# Fitting a minibinder to a tRNA-specific adenosine deaminase

A proline in an exposed loop is the most distinctive residue of this binding site. In the starting design, side chains from both the first and second helices of the binder gathered around its ring, and the first helix ran on across a mixture of charged and nonpolar target surface. The target was a tRNA-specific adenosine deaminase from Actinomycetes, and the binder was a 79-residue minibinder.

Target sequence: MKRPTGHLETLLAHAVQTAIRRVETGGLPFAGRIVMGDGYSTEPEVNRVRETGDPSAHAEIVAMRQAMRDLRTADLAGATLLATGEPCGLCYRFAADHGVEAVDFAVDRHTAAQYGFDYRASYAALRTGQSPVTQTARHLPVEHGEAPFTRYADLHRP

Starting design: QKFRLSEPDRAFLLAAADTVEVWKANGGKPTPQMFGLEAMKEFLDKLYEDLKANPDVDAEEYKRVFAELARLREIVRNM

In silico complex, binder last:
């Protein structure tokens, strides 16, 4: 069954706005959320590495862990991960390990690199290129999708 | 009984590997992904000592994980 494009665009746009607000308060331009076909969705989640001391607490992983808690399962079959920036190798590997079926992102890895977030080396090192979830990953254009990254660059300009 | 990292420890180790690869690709310069560098150093030190104190030297997975852990620990200490 194909995902409704308009619904996922709306939810991703909300994550983009969350990422903008997070950047305004000193955070990174990343937000993530998990959406299930039955209507379940997390709220947009953000990077929590500094708050938790957990180096794996990237926005996407925070979202996946929240969904696993809410749904009382470690199996995210049927899930789409929505991300303001394309997941890095860690997050793609985590998604694959838990059965996430699709990834939609507002800003791809190459555009993120242009803004100073170049994590493209992580994919080969973490062997994410052969997983089914990586092969379903697609750019999903949304209104103001690059804004978290442009705002971050503006606030951190020398 | 088969050696296996817990899911949180495995995610931590993969996060360390991710950070190292991004750091190298960025010419060994600080990157935004290094937010959690001090926590990562602490984690790698603790896991290293735990595995060293409780070796499973006949398990291939233990040997692979310990070697990777030792490698990452050394690199991260110099970041």
């Amino acid at each position: 069954m194909k995902r409704p494009t308009g619904h996922l665009e709306t939810l991703l746009a909300h994550a983009v706005q969350t990422a903008i607000r997070r950047v305004e308060t000193g955070g990174l331009p990343f937000a993530g959320r998990i959406v299930m076909g039955d209507g379940y969705s997390t709220e947009p989640e953000v990077n929590r590495v500094r708050e938790t001391g957990d180096p794996s607490a990237h926005a996407e992983i925070v979202a996946m862990r929240q969904a696993m808690r809410d749904l009382r399962t470690a199996d995210l079959a049927g899930a789409t991960l929505l991300a303001t920036g394309e997941p890095c190798g860690l997050c793609y590997r985590f998604a694959a390990d838990h059965g996430v079926e699709a990834v939609d992102f507002a800003v791809d890895r190459h555009t993120a690199a242009q803004y100073g977030f170049d994590y493209r080396a992580s994919y080969a090192a973490l062997r994410t290129g052969q997983s089914p979830v990586t092969q379903t990953a697609r750019h999903l254009p949304v209104e103001h999708g690059e804004a978290p990254f442009t705002r971050y660059a503006d606030l951190h300009r020398p | 009984q088969k050696f296996r990292l817990s899911e949180p420890d495995r995610a931590f180790l993969l996060a360390a590997a991710d950070t190292v690869e991004v750091w190298k690709a960025n010419g060994g310069k600080p990157t935004p992904q290094m937010f959690g560098l001090e926590a990562m150093k602490e984690f790698l030190d603790k896991l290293y000592e735990d595995l060293k104190a409780n070796p499973d030297v006949d398990a291939e997975e233990y040997k692979r994980v310990f070697a990777e852990l030792a490698r990452l620990r050394e690199i991260v200490r110099n970041m």

All structures and outcomes here were computed rather than measured, with each effect judged by comparing predicted interfaces. Every trial was made on the best design so far and compared with it.

## The binder's loop and the start of helix 1

Trial 1 made F35→Q in the loop following the binder's first helix, and predicted affinity rose sharply. The phenylalanine had rested against target R50, whereas the glutamine lay against target L28 and V49. A slimmer, more flexible side chain may have fitted between these target loops where a rigid ring could not. No hydrogen bond appeared for the new amide, so shape is a likelier explanation than polar pairing. Q35 was carried forward.

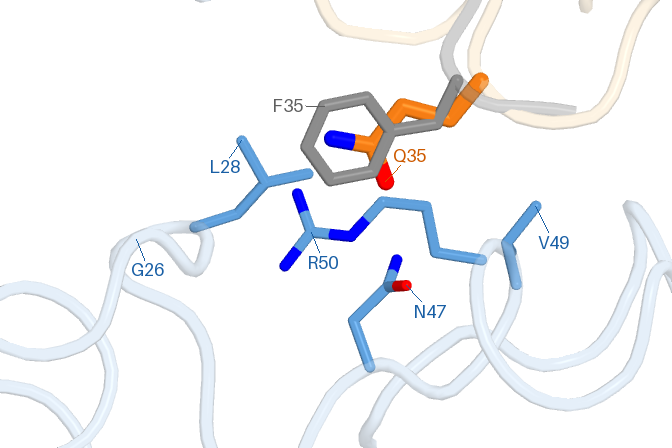
F35→Q near target L28, V49 and R50, with the old side chain gray, the new one orange and target residues blue. In every panel, a dashed line is a polar contact in that particular model; the text goes by what most predictions agree on, which may be fewer bonds.

Trial 2 combined P8→W and F12→H in helix 1. Predicted affinity fell steeply, and both were dropped. Binder P8 had only grazed target R65, while F12 had covered target D54 and P55, the exposed proline. The variant could not be placed reliably on the target, so its contacts are unknown. The bulky tryptophan, the more polar histidine or the two together could have been responsible.

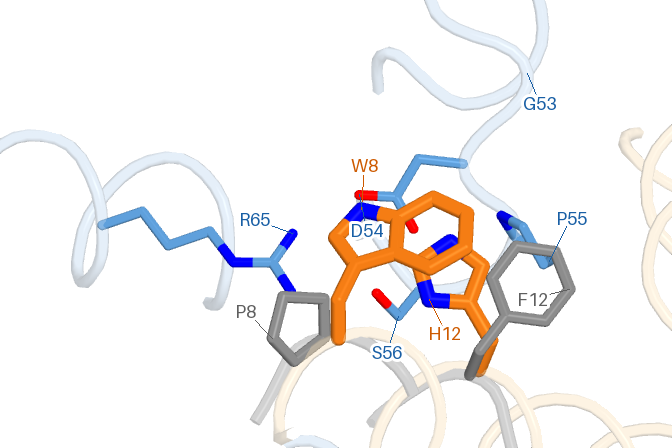
P8→W and F12→H with target D54, P55, S56 and R65.

## The length of helix 1, and helix 3

In trial 3, V22→M toward the far end of helix 1 lowered predicted affinity. Both side chains leaned on target Y119, so the contacts alone did not explain the loss. One possibility is that this spot suits a compact side chain branched near the backbone better than a long one that must give up flexibility to settle. Valine stayed.

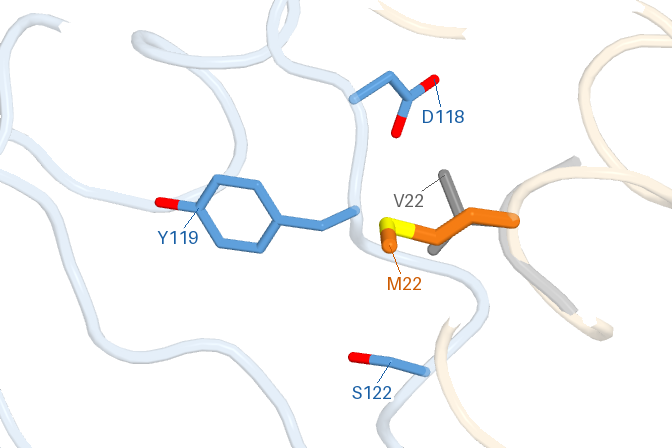
V22→M beside target D118, Y119 and S122.

Trial 4 paired A15→L with E21→I, both in helix 1, and brought a large fall in predicted affinity. Binder A15 had sat against target P55 and S56, and E21 against target A125. No trustworthy arrangement emerged for the variant. Leucine may have been too large for a space occupied by a methyl group, but this trial could not separate the two mutations. Neither was kept.

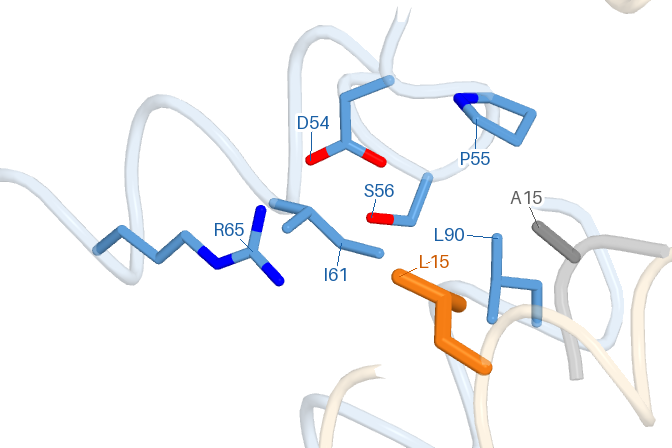
A15→L, overlaid on the earlier design's pose, with target P55, S56, I61 and L90.

Trial 5 placed A70→V in helix 3, leaving predicted affinity essentially unchanged. Neither residue made lasting contact with the target, which is consistent with a position outside the interface. Elsewhere, binder L14 came to rest on target R93, with no evident benefit. The mutation was not retained.

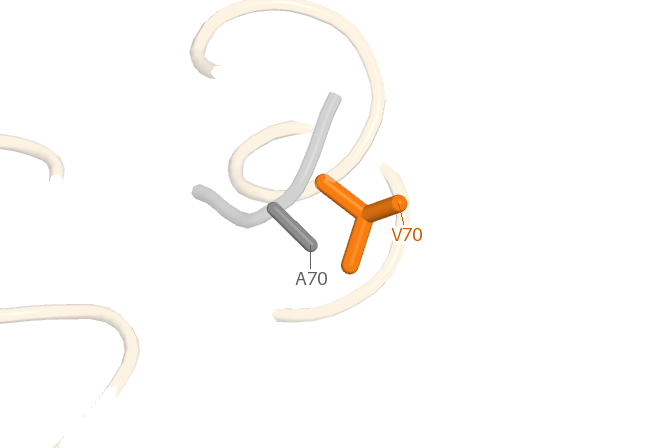
A70→V, with no target residue near enough to be drawn.

With D18→H in the middle of helix 1, predicted affinity held steady in trial 6. The aspartate had touched target L90 and L126 and formed a hydrogen bond to target S122. Histidine lost that bond and lay against target C88, L90 and S122. Its ring may have made up in surface contact what was lost in polar pairing. The best design so far kept D18.

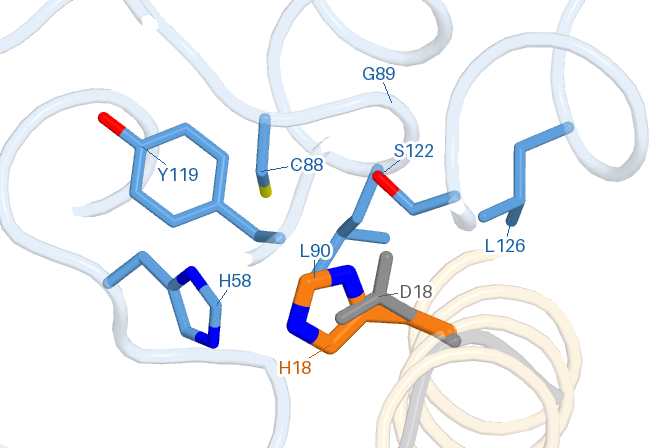
D18→H among target C88, L90, S122 and L126.

Trial 7 shortened a helix 1 side chain with E21→A, and predicted affinity rose. The glutamate had pressed against target A125, while the alanine only brushed target A121 and A125. Removing a charge from beside nonpolar surface may have reduced the cost of shedding water, and alanine also favors helices. Binder L14 again settled on target R93, although that contact had brought no gain in trial 5. A21 joined Q35 in the best design so far.

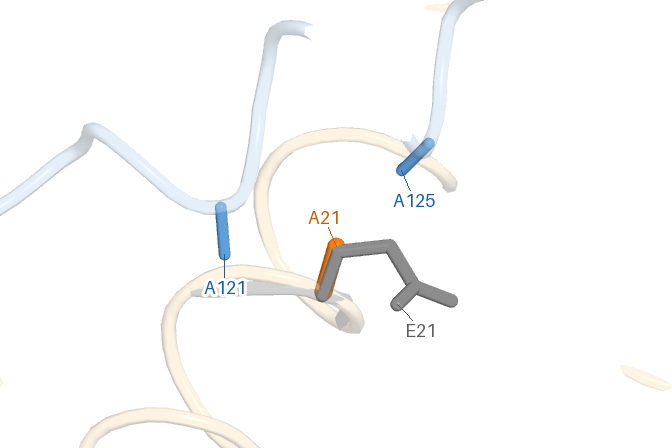
E21→A opposite target A121 and A125.

## Helix 1 near target R65 and R93

Predicted affinity rose in trial 8, which introduced A11→D in helix 1. The alanine had been only in glancing contact with target S56, R65, L90 and F94. Aspartate reached far enough to form a salt bridge with R65 and lie against F94, which suggests that alanine had left useful space unfilled. Farther along the helix, binder N26 gained a hydrogen bond to the backbone of target D118, and this may have contributed too. D11 was carried forward.

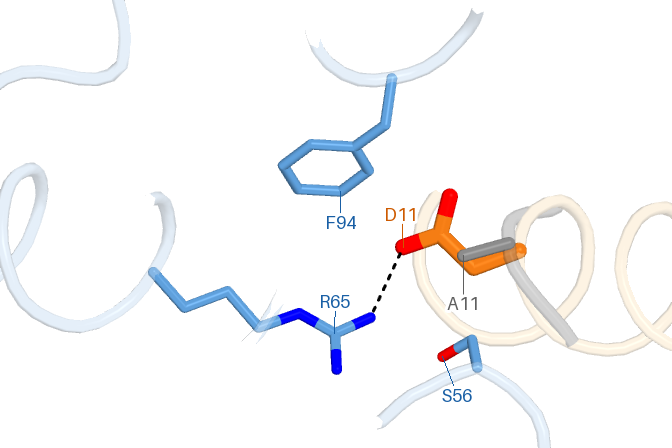
A11→D with target S56, R65 and F94.

Trial 9 made L14→K, one helical turn along, and predicted affinity fell sharply. Leucine had lain against target R93 and L126. Lysine formed a salt bridge with target D97 but also put its positive charge near R93, and the binder shifted. In the new position, binder D18 paired with target R93, and binder V22 met target S122 and L126. Meanwhile binder R10 left target R93 and D97, and the bridge from binder D11 to target R65 broke. The new ion pairs apparently could not repay the lost nonpolar contact and the rearrangement around it, so L14 stayed.

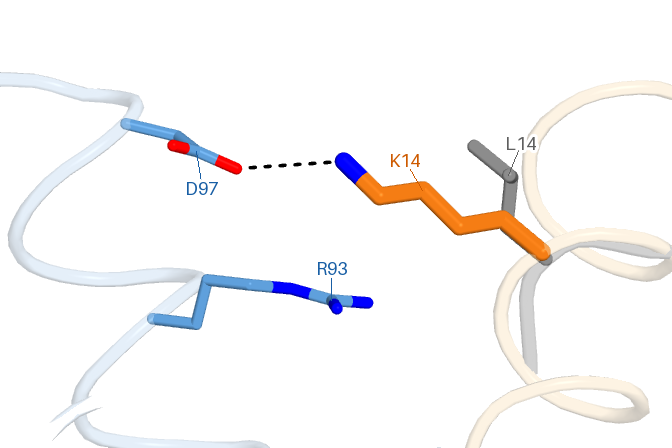
L14→K with target R93 and D97, the old binder overlaid on the new pose.

## The target loop around D118 and Y119

In trial 10, V22→I made no appreciable difference to predicted affinity. Isoleucine kept the contact with target Y119 and extended to target S122. Like valine, and unlike the methionine of trial 3, it branches next to the backbone, which supports the idea that shape mattered more here than added size. V22 remained.

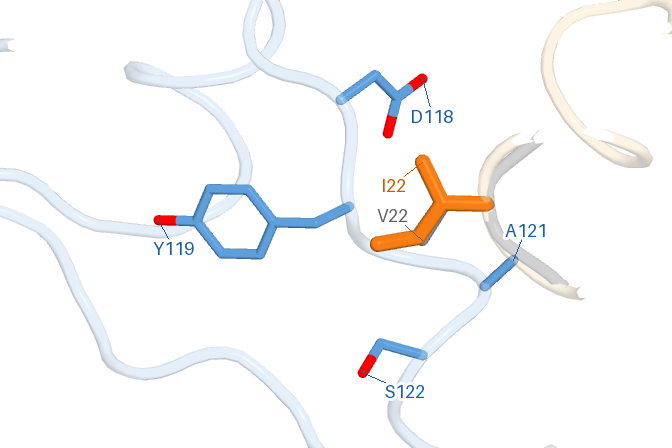
V22→I beside target D118, Y119, A121 and S122.

Trial 11 tested N26→K at the end of helix 1, and the result was a steep fall in predicted affinity. Asparagine had made a hydrogen bond to the backbone of target D118, and the lysine variant had no dependable placement. A backbone partner demands a particular distance and angle, which a long, charged side chain may have been unable to meet. Earlier designs had docked without that bond, however, so the lysine itself may also have been disruptive. N26 was kept.

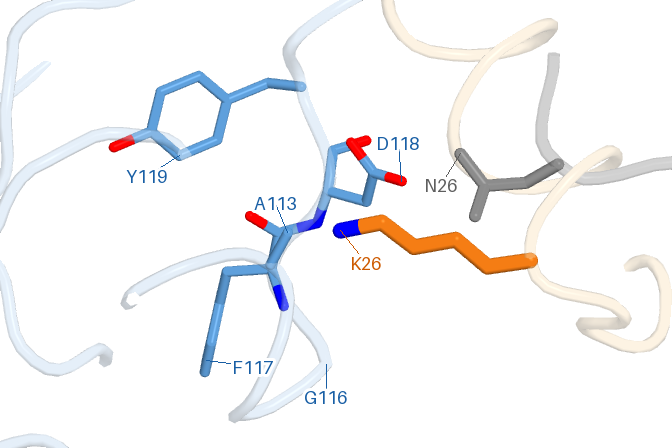
N26→K, overlaid on the earlier design's pose, with target G116, F117, D118 and Y119.

## The target helix from L90 to H98

Trial 12 brought together D11→W and A25→G, near opposite ends of helix 1, and predicted affinity rose. Tryptophan gave up the salt bridge to target R65 and spread across target L90, R93, F94, D97 and H98. At binder position 25, glycine skimmed target A121 just as alanine had. The broad contact of the indole ring is the more visible explanation, but neither mutation was tested alone, so the gain belongs to the pair. Both entered the best design so far.

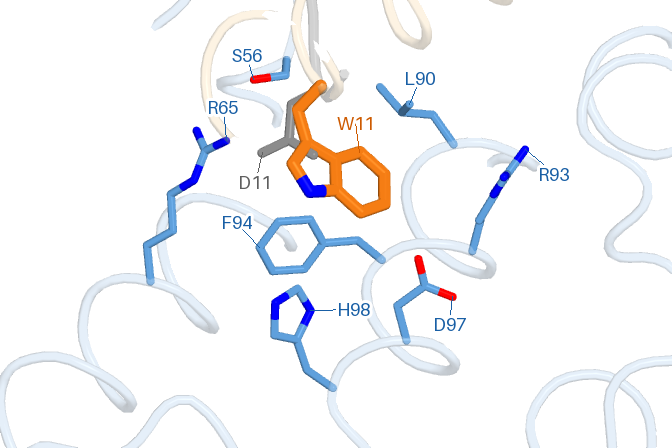
D11→W with target R65, L90, R93, F94, D97 and H98.

Trial 13 repeated D18→H on this new background, and predicted affinity again stayed level. Histidine kept the aspartate's contacts with target L90 and L126, added target H58 and C88, and touched target S122 without the hydrogen bond. Reaching more of the target did not in itself improve the modelled interface. D18 was left in place.

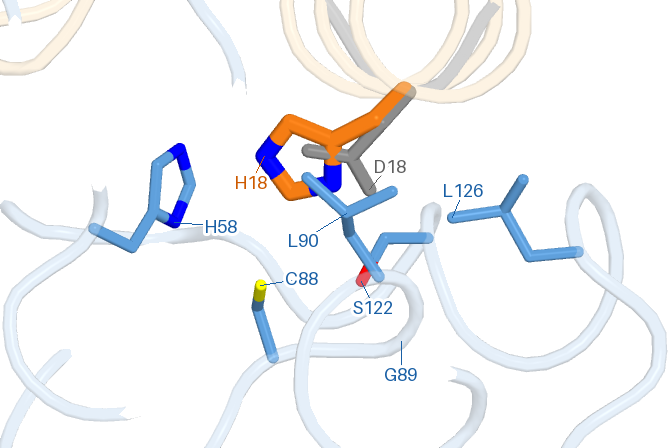
D18→H among target H58, C88, L90, S122 and L126.

## The target loop from G53 to S56

The mutation in trial 14, F12→L in helix 1, had little effect on predicted affinity. Phenylalanine had covered target D54 and P55, whereas leucine touched only P55. An aromatic ring therefore seemed dispensable when another nonpolar group could lie on the proline. The mutation was not adopted.

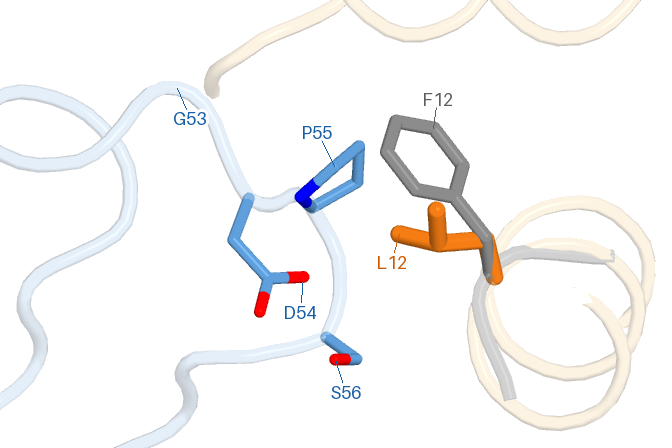
F12→L against target G53, D54, P55 and S56.

Trial 15 put F12→R at the same position, and predicted affinity was about the same. Arginine preserved the contact with target P55 and formed a salt bridge with target D54. Exposed salt bridges often yield little, because both charges are already well served by water. What phenylalanine, leucine and arginine shared was contact with the proline, which may be this position's main job. F12 stayed.

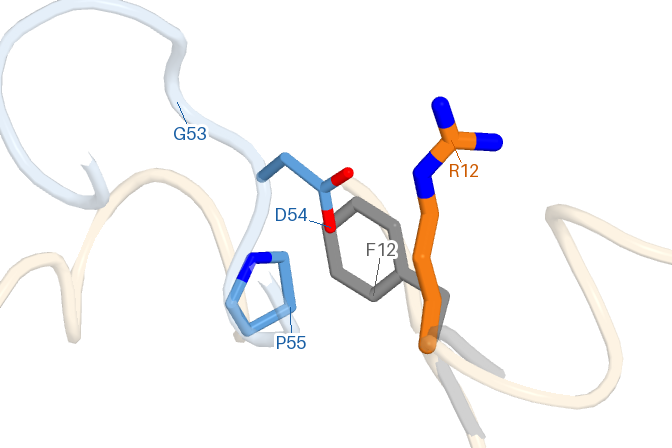
F12→R beside target G53, D54 and P55.

In trial 16, A39→H in helix 2 left predicted affinity where it had been. Both residues rested on target G53, and the larger ring found no further partner. There was apparently room for it but nothing to gain, and the alanine was retained.

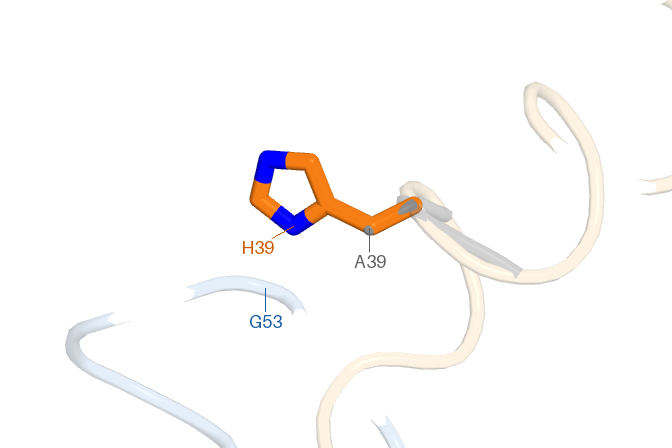
A39→H next to target G53.

## Helix 1 over target S56, L90 and D97

Trial 17 made D18→T, with no real change in predicted affinity. Threonine maintained the contacts with target L90 and L126 but lacked the hydrogen bond to target S122. Together with the histidine trials, this suggests that the bond was replaceable. Every residue tried here touched L90. The design kept its aspartate.

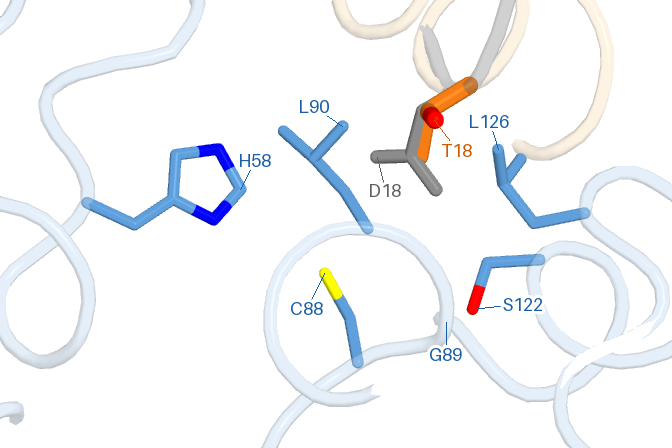
D18→T with target L90, S122 and L126.

Trial 18 tested A15→L alone, and predicted affinity fell by a wide margin. Leucine still met target P55 and S56 and also reached target L90. A turn away, however, binder W11 lost target R93, D97 and H98, moving against target S56 and I61 and forming a hydrogen bond to S56. The larger residue seems to have crowded a tight spot and displaced its neighbor. Crowding could also account for trial 4, before W11 was present, although the effect of E21→I there remains unknown. A15 stayed.

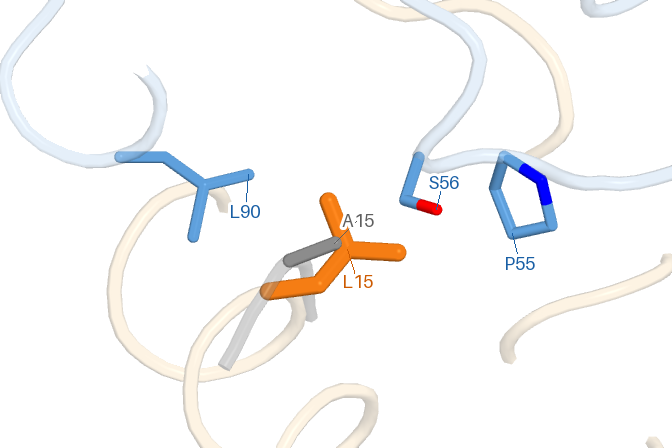
A15→L against target P55, S56 and L90.

In trial 19, R10→Q near the start of helix 1 scarcely altered predicted affinity. Arginine had formed a salt bridge with target D97 while lying close to the positive charge of target R93. Glutamine had no persistent contact with the target. An attraction and a repulsion were removed together, and they may have roughly cancelled. R10 was retained.

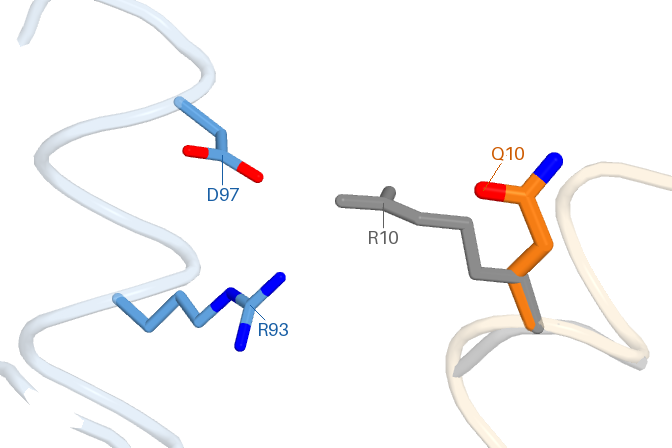
R10→Q near target R93 and D97.

## The whole interface

The best design overall came from trial 12. It differed from the start by A11→W, E21→A, A25→G and F35→Q, and its predicted affinity was far higher, with a confidently modelled interface.

Final design: QKFRLSEPDRWFLLAAADTVAVWKGNGGKPTPQMQGLEAMKEFLDKLYEDLKANPDVDAEEYKRVFAELARLREIVRNM

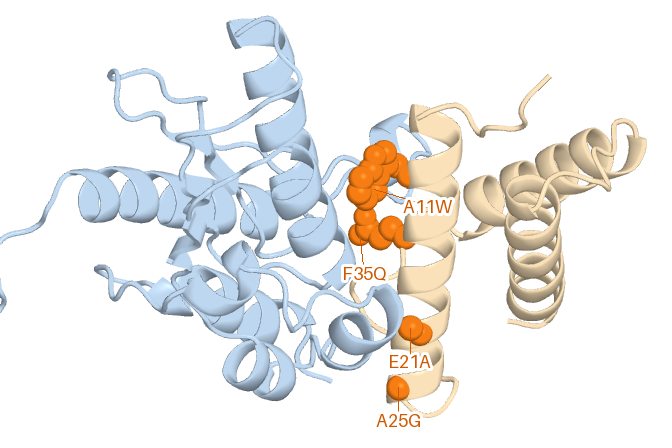
The whole final complex, with the target pale blue, the binder pale orange and the side chains that differ from the start as orange spheres.

The predictions favored a binder whose first helix carried most of the interface, with large and small side chains in the appropriate places. Binder position 11 did better when it reached the target, either as an aspartate paired with target R65 or, better still in combination with G25, as a tryptophan lying along the helix around target F94. Nearby, the preference was for a nonpolar leucine at binder position 14 and a small alanine at position 15, close against target P55 and S56.

Farther along the binder, the predictions favored alanine over glutamate at 21, valine or isoleucine at 22 against target Y119, and asparagine at 26 for the backbone of target D118. Glutamine at loop position 35, against target L28 and V49, gave the one large gain from a single mutation. Binder P32 on target F117 and Y152, and binder M40 on target P55, completed the interface but were never varied.

Binder positions 10, 18 and 39 tolerated the alternatives tried, and position 12 accepted leucine or arginine over the proline. The changes to avoid, according to the predictions, were added bulk at 15, lysine at 14 or 26, methionine at 22, and tryptophan at 8 together with histidine at 12.